The target was a cysteine-rich CPCC domain-containing protein from Spirosomataceae.

Target sequence: MTKYTCPCCGYRTMDLGPGHYEICPVCFWEDDPIQKQNPNYDGGANKVSLRAGQQNFINFGACEEDMRVYTRPPNNEELRDVDWRQLN

Starting minibinder sequence: MSEEDLKKLEKLFEEFEKAGIFEEIRELFPEIFEEEIEIEERIILTIVKKSGIPVTKELIKVILKRLLRALGEEHPEKREEVEKIIEKIEKVN

Predicted complex (target, then binder):
Amino acid sequence: MTKYTCPCCGYRTMDLGPGHYEICPVCFWEDDPIQKQNPNYDGGANKVSLRAGQQNFINFGACEEDMRVYTRPPNNEELRDVDWRQLN
Amino acid sequence: MSEEDLKKLEKLFEEFEKAGIFEEIRELFPEIFEEEIEIEERIILTIVKKSGIPVTKELIKVILKRLLRALGEEHPEKREEVEKIIEKIEKVN
Repeated sequence: MTKYTCPCCGYRTMDLGPGHYEICPVCFWEDDPIQKQNPNYDGGANKVSLRAGQQNFINFGACEEDMRVYTRPPNNEELRDVDWRQLN
Repeated sequence: MSEEDLKKLEKLFEEFEKAGIFEEIRELFPEIFEEEIEIEERIILTIVKKSGIPVTKELIKVILKRLLRALGEEHPEKREEVEKIIEKIEKVN
């Protein structure tokens, strides 16, 4: 069964597909459809924009710094999406 | 999720119930949450996916605020009251 890609960290961690506000177990990003369509918008379910969350994951492994305690590494079923790219 | 984690979570849910948090959420969104158990089920599903994460009051606060922010985004006419509930959640000890 194929899981959906988290737009913040790029791992296939999502069960419900886009737009269901599912929280990624790897980076703790909440899949807010408005923030996905508007990557600079920081007023949604997450306190940072998607663009900032992607950079935060690269820098310290979580979408937001204070969410680091709730994150974990991807497991062997949560594959990196080869088509995922960090937004510029 | 272990049986120990479930018992700990149930005790924490009682704290939020006693603080009136679950009642205020149900009253604000009666068409979505007919019973307190539906809010608790959302929290449990989030924690189950985070296997190994300590069950703490602070984790429940984070999940509830995230749930409320999503609801406020989808129901902007209720956003002011959503923020009031978020402030009360911050104060639960």

All structures were computer models of the complex, and all binding outcomes were predicted from them rather than measured.

## Variant 1

The predicted effect of p.Glu73Lys on binding was unfavorable, and the starting design was kept. In binder helix 4, Glu73 had hydrogen-bonded to target Tyr21 and rested against Ile34, despite the nearby negative charge of Asp32. Lysine removed that repulsion but turned toward target Gly43 and Gly44, bonding to the Gly43 backbone. The original contacts were apparently worth more than the charge relief.

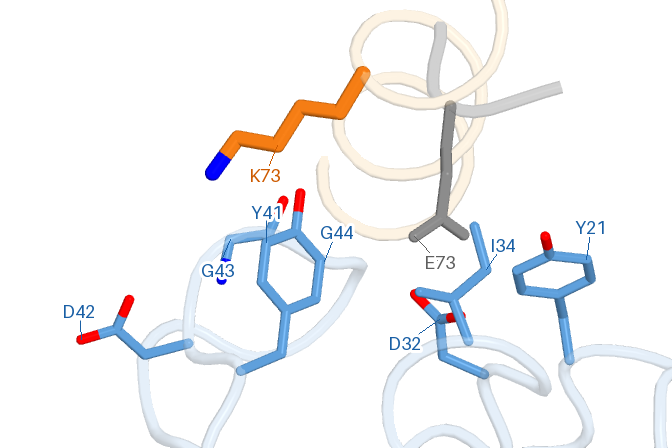
The p.Glu73Lys site, with the old side chain gray, the new one orange, and target residues including Tyr21, Asp32, Ile34 and Gly43 blue. Throughout, dashed lines are the polar contacts of just the one model drawn; some don't hold up in repeat predictions, and the text doesn't count them.

## Variant 2

Against the starting design, p.Glu58Pro + p.Glu73Asp was predicted to bind more poorly. The shorter Asp73 remained near target Asp32 and Ile34 but lost the hydrogen bond to Tyr21, keeping the repulsion without that compensation. Binder position 58 only grazed target Tyr70 before and after, though proline may have disturbed helix 4.

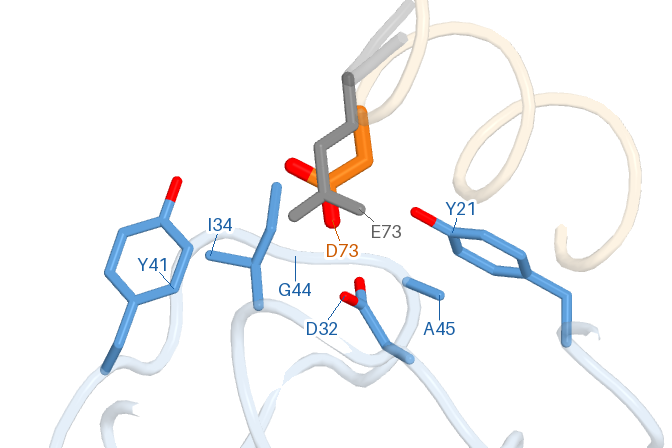
The p.Glu73Asp site with target Tyr21, Asp32 and Ile34.

## Variant 3

In predicted binding, p.Arg66Asn + p.Glu73Thr was a large step backward, and no reliable complex emerged. Arg66, in binder helix 4, had formed salt bridges with target Glu30 and Glu64 and a hydrogen bond to the Phe28 backbone. Asparagine lacks its charge and reach, while threonine is shorter than Glu73, so either mutation could have contributed.

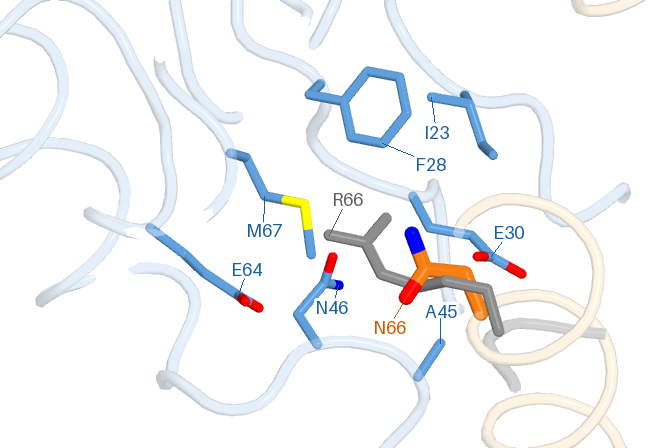
The p.Arg66Asn site with target Phe28, Glu30 and Glu64.

## Variant 4

The computed effect of p.Leu59Gln + p.Arg69Met was unfavorable. In binder helix 4, Leu59 had lain against target Tyr70, and Arg69 against Ala45 and Lys47. The binder docked differently, and neither replacement held a lasting contact. Polar glutamine was plausibly a poorer partner for the tyrosine ring, although its effect was not isolated.

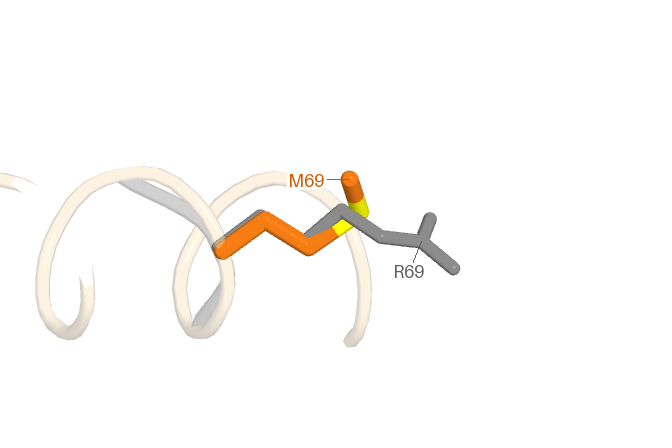
The p.Arg69Met site, with the earlier binder overlaid on the variant and no target residue near enough to show.

## Variant 5

Alone, p.Glu58Tyr was predicted to make a much poorer binder. Binder Glu58 had merely brushed target Tyr70, yet with tyrosine the binder could not be placed with confidence. So faint a contact did not explain the loss, though a bulky ring may have crowded this edge of the interface.

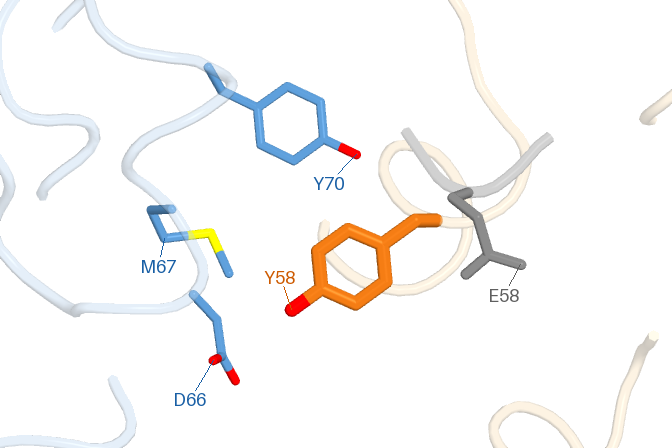
The p.Glu58Tyr site with target Asp66, Met67 and Tyr70.

## Variant 6

In modeled binding, p.Val62Phe was neither a gain nor a loss, and it was not retained. Val62, in binder helix 4, had nestled among target Phe28, Met67 and Tyr70. Phenylalanine made no consistent contact, and the binder adopted another orientation. The ring probably did not fit the original hydrophobic niche, so the similar outcome did not imply an equivalent interface.

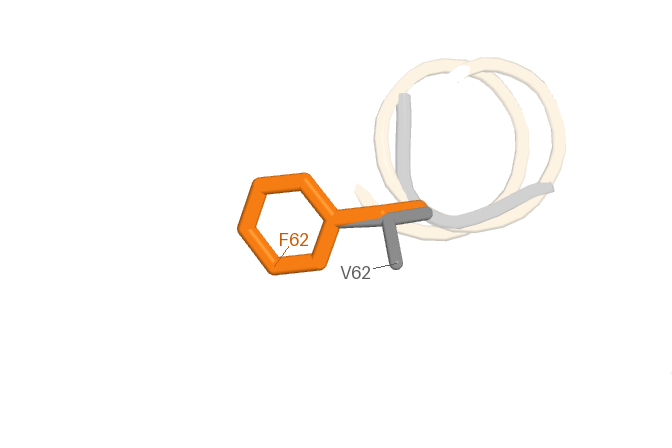
The p.Val62Phe site, with the earlier binder overlaid on the variant and no target residue in range.

## Variant 7

The predicted effect of p.Glu74Leu was favorable, and this variant became the best design so far. Both side chains, in binder helix 4, lay against target Tyr21, but leucine offered the ring a nonpolar surface in place of a carboxylate, probably a better match. Farther away, binder Lys49 added contacts with target Thr13, Pro25 and Arg72.

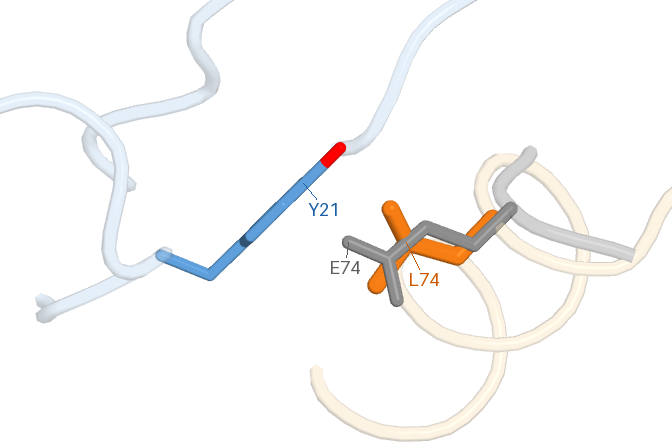
The p.Glu74Leu site with target Tyr21.

## Variant 8

Against the best design so far, now carrying Leu74, p.Ile63Gln was predicted to bind much more poorly. Neither residue at this position in binder helix 4 touched the target consistently, yet the binding orientation changed. The contacts offered no explanation; isoleucine may have supported the binder's own hydrophobic packing.

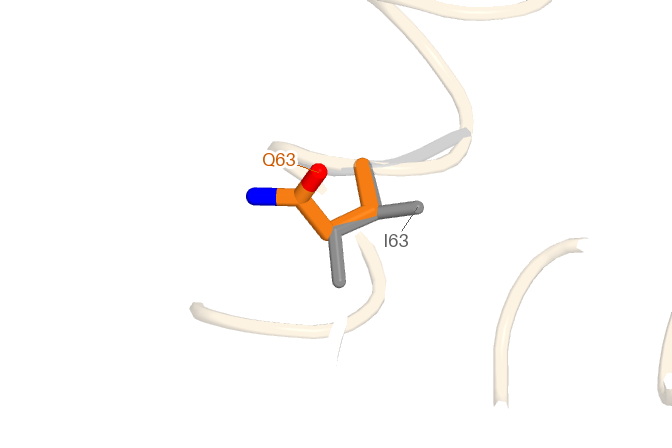
The p.Ile63Gln site, with the earlier binder overlaid on the variant and no target residue close enough to draw.

## Variant 9

In computed binding, p.Ile53Leu + p.Glu73Arg was a major setback, leaving no dependable docking arrangement. Ile53, in a binder loop, had leaned on target Tyr70, and leucine's different branching may have altered that fit. Arginine reversed the charge at binder position 73, as lysine had done unprofitably, but the two effects could not be separated.

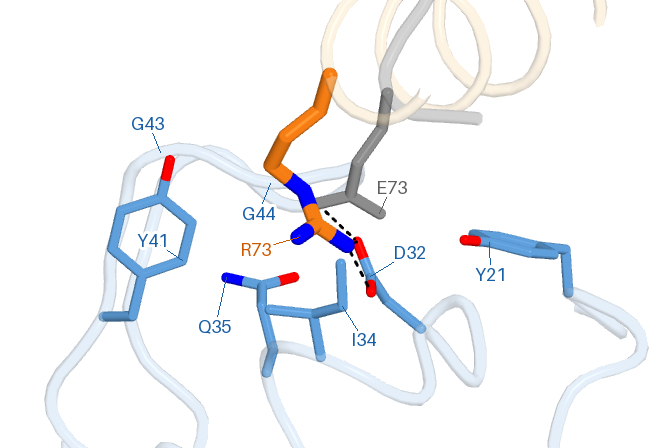
The p.Glu73Arg site with target Tyr21, Asp32 and Ile34.

## Variant 10

On its own, p.Arg66Asn had a strongly unfavorable predicted effect. In the best design so far, binder Arg66 lay across target Ile23, Phe28 and Glu30, formed salt bridges with Glu30 and Glu64, and hydrogen-bonded to Asn46 and the Phe28 backbone. Asparagine kept only the Ile23 contact. This acidic site evidently favored a long, positively charged hydrogen-bond donor.

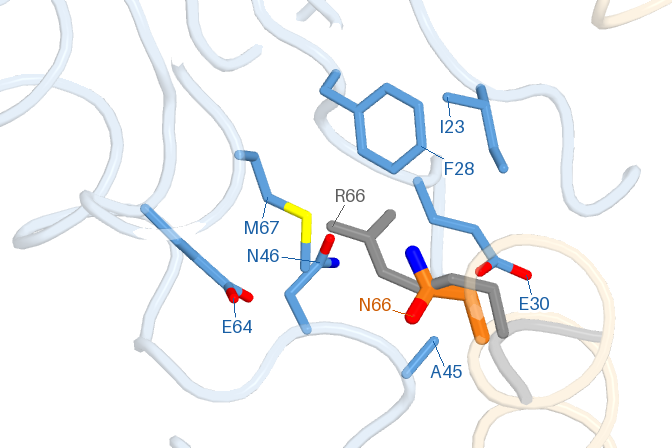
The p.Arg66Asn site with target Ile23, Phe28, Glu30, Asn46 and Glu64.

## Variant 11

The pair p.Ser51Pro + p.Ala70Ile was predicted to leave a far poorer binder. Ile70, in binder helix 4, kept alanine's contact with target Tyr21 and added Ala45. Pro51 lost serine's faint touch on target Arg72, while binder Lys49 lost its links to target Thr13, Asp15 and Glu22. Proline may have distorted helix 3, although neither mutation was tested alone.

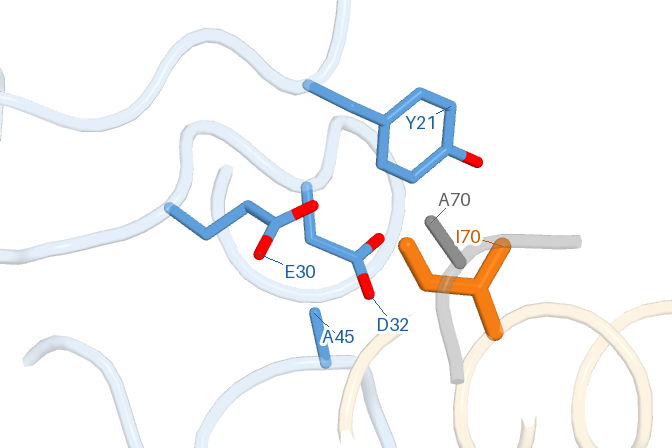
The p.Ala70Ile site with target Tyr21, Glu30, Asp32 and Ala45.

## Variant 12

In predicted binding, p.Ser51Ala + p.Arg66Asn fell far behind the best design so far, with no trustworthy complex. Binder Ser51 had scarcely reached target Arg72. Removing the Arg66 network around target Glu30 and Glu64 had already been very costly alone, so it probably accounted for this result too.

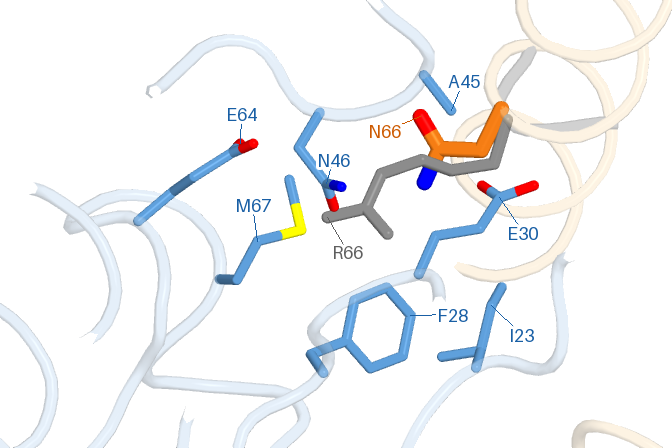
The p.Arg66Asn site, with the variant overlaid on the earlier complex, beside target Phe28, Glu30 and Glu64.

## Variant 13

The modeled effect of p.Lys49Trp + p.Leu74Met was unfavorable. In binder helix 3, tryptophan preserved lysine's contact with target Pro25 but lost the salt bridges to Asp15 and Glu22 and the hydrogen bonds to Thr13 and Arg72. Binder Met74 still met target Tyr21. Leaving the acidic pair without its partner seemed the likelier cause.

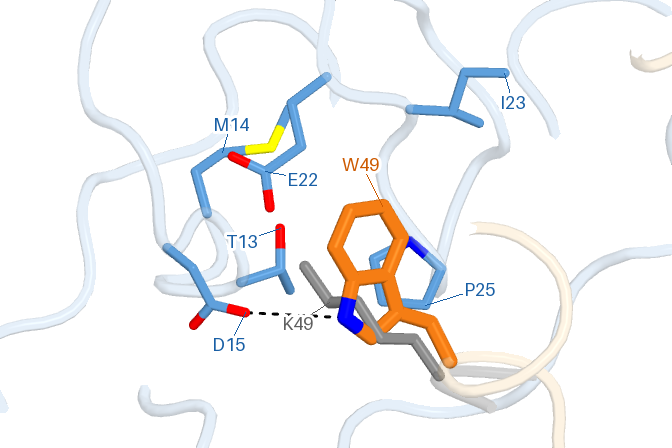
The p.Lys49Trp site with target Thr13, Asp15, Glu22 and Pro25.

## Variant 14

Against the best design so far, p.Ser51Glu + p.Glu58Arg was expected to bind far more poorly, and its placement was uncertain. Binder Ser51 and Glu58 had only skimmed target Arg72 and Tyr70, respectively, so lost contacts explained little. Any attraction between the new glutamate and target Arg72 did not rescue the pair.

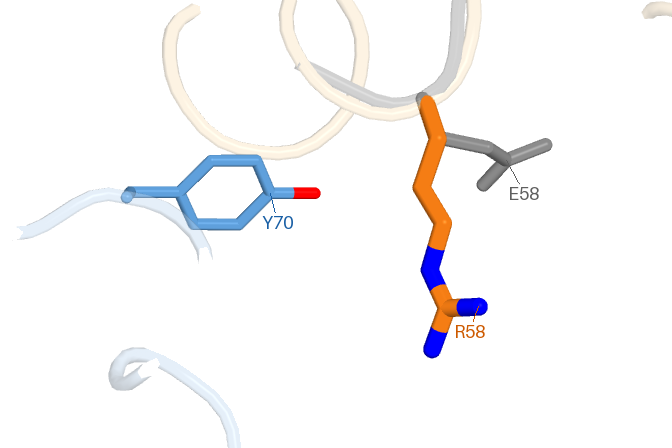
The p.Glu58Arg site, with the variant overlaid on the earlier complex, beside target Tyr70.

## Variant 15

In computed binding, p.Leu59Ile + p.Arg66Ile was a large step backward, with no credible binding arrangement. Isoleucine at binder position 66 could supply none of arginine's salt bridges or side-chain hydrogen bonds, a plausible main cause. Whether binder Ile59 could match leucine against target Tyr70 remained unknown.

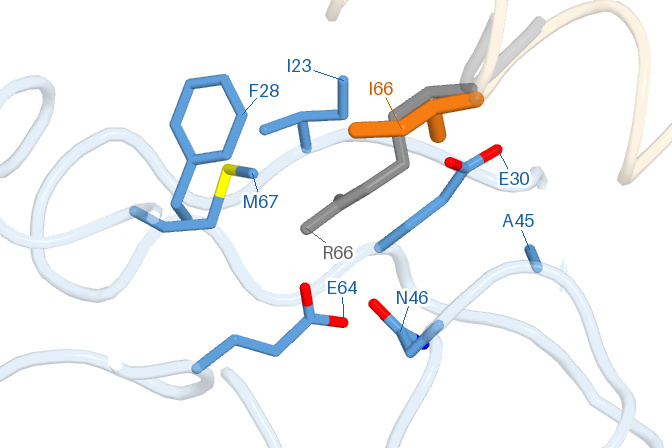
The p.Arg66Ile site, with the variant overlaid on the earlier complex, beside target Phe28, Glu30 and Glu64.

## Variant 16

The predicted effect of p.Val62Ile + p.Leu74Pro was strongly unfavorable. Binder Ile62 retained target Met67 and Tyr70 but lost Phe28. Pro74 gave up leucine's contact with target Tyr21 and may have disrupted helix 4. Meanwhile, binder Lys50 took over the salt bridges to target Asp15 and Glu22 from Lys49, suggesting a shift of the interface.

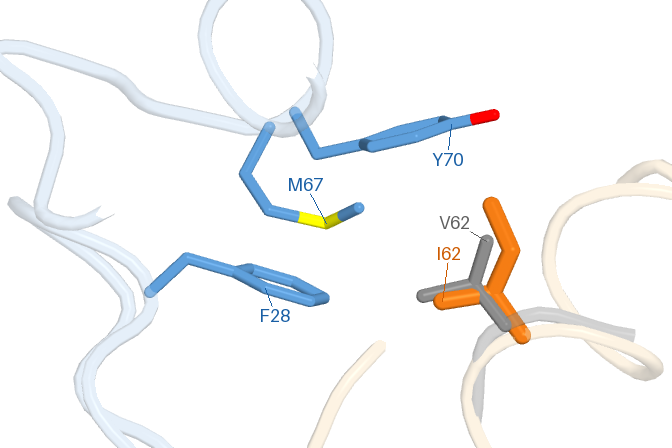
The p.Val62Ile site with target Phe28, Met67 and Tyr70.

## Variant 17

Alone, p.Ala70Asp was predicted to make a much poorer binder, and no convincing complex formed. Binder Ala70 had rested against target Tyr21. Aspartate would have brought a negative charge beside that ring and close to target Glu30, making repulsion a reasonable explanation.

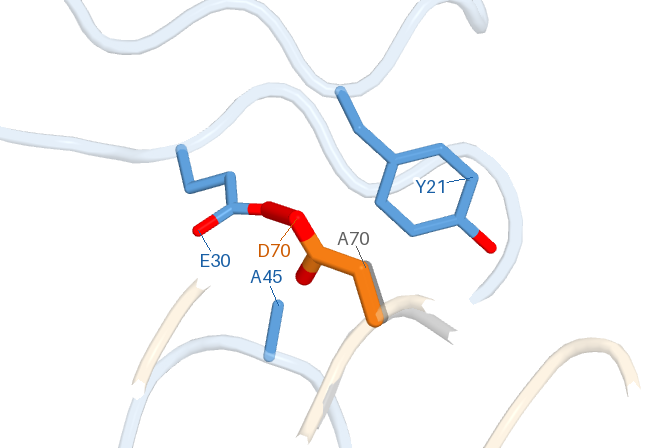
The p.Ala70Asp site with target Tyr21, Glu30 and Ala45.

## Variant 18

In predicted binding, p.Ile43Gln + p.Ala70Arg was a large improvement, and it became the best design so far. Binder Arg70 kept the contact with target Tyr21, reached Ala45 and formed a salt bridge with Glu30, supplying the opposite charge to aspartate. In binder helix 3, Ile43 had made no lasting contact, whereas Gln43 hydrogen-bonded to the target Tyr21 backbone and lay against Ile23.

Binder Ile47 also settled onto target Ile23, Pro25 and Phe28. Binder Lys49 lost its links to target Thr13, Asp15 and Glu22, with Lys50 now serving the acidic pair. Both mutations added contacts, and neither could be credited alone.

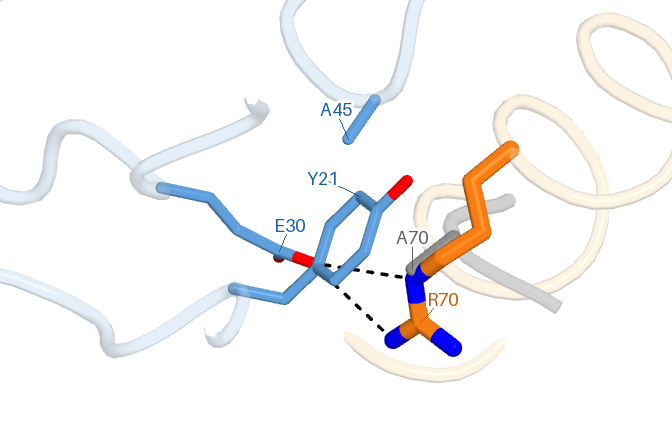
The p.Ala70Arg site with target Tyr21, Glu30 and Ala45.

## Variant 19

The computed effect of p.Ser51Val was essentially null, and it was not retained. In the best design so far, binder Ser51 hydrogen-bonded to the target Pro25 backbone. Valine instead made packing contacts with target Pro25, Thr71 and Arg72. Binder Ile63 gained target Phe28, while Gln43 lost its hydrogen bond to target Tyr21. Added packing apparently balanced the lost polar contacts.

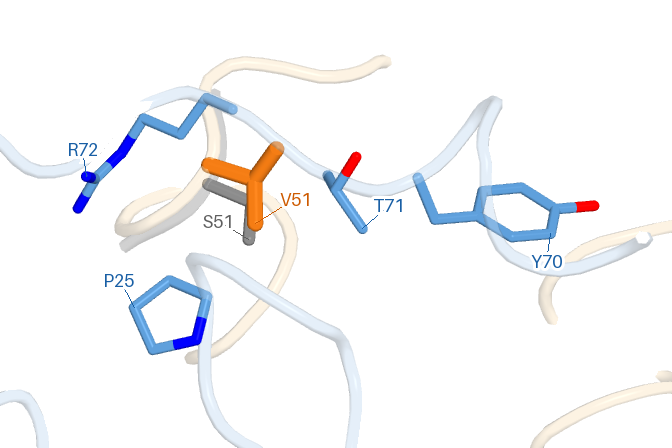
The p.Ser51Val site with target Pro25, Thr71 and Arg72.

## What the predictions favored

The best design overall was variant 18, carrying p.Ile43Gln + p.Ala70Arg + p.Glu74Leu. It had a confidently modeled interface and was predicted to bind far better than the starting design.

Final sequence: MSEEDLKKLEKLFEEFEKAGIFEEIRELFPEIFEEEIEIEERQILTIVKKSGIPVTKELIKVILKRLLRRLGELHPEKREEVEKIIEKIEKVN

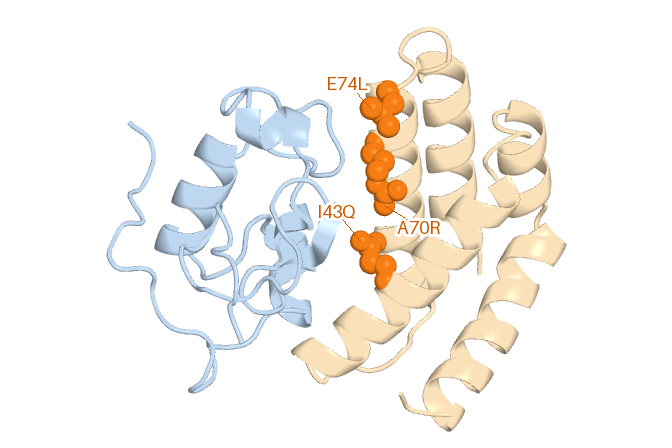
The final complex, with the target pale blue, the binder pale orange and the mutated side chains as orange spheres.

The predictions favored long, positive side chains facing the target's acidic residues. Binder Arg66 bridged target Glu30 and Glu64, Arg70 also engaged Glu30, and a helix 3 lysine, finally Lys50, paired with target Asp15 and Glu22.

They also favored aliphatic side chains on the target's hydrophobic surface: binder Ile47 on target Ile23, Pro25 and Phe28, Ile53 and Leu59 on Phe28 and Tyr70, and compact Val62 on Met67 and Tyr70. Binder Gln43 supplied a hydrogen bond to the target backbone, and position 51 accepted serine or valine. Leucine was preferred to glutamate at binder position 74, although it held no steady contact in the final complex. Binder Glu73 was best retained despite neighboring target Asp32.

The models argued against replacing binder Arg66 with a shorter neutral residue, placing a negative charge at position 70, or substituting tyrosine at 58 or glutamine at 63, even though those last positions made little or no contact. Variants with proline in helix 3 or 4 also fared poorly in the predictions, though always alongside another mutation.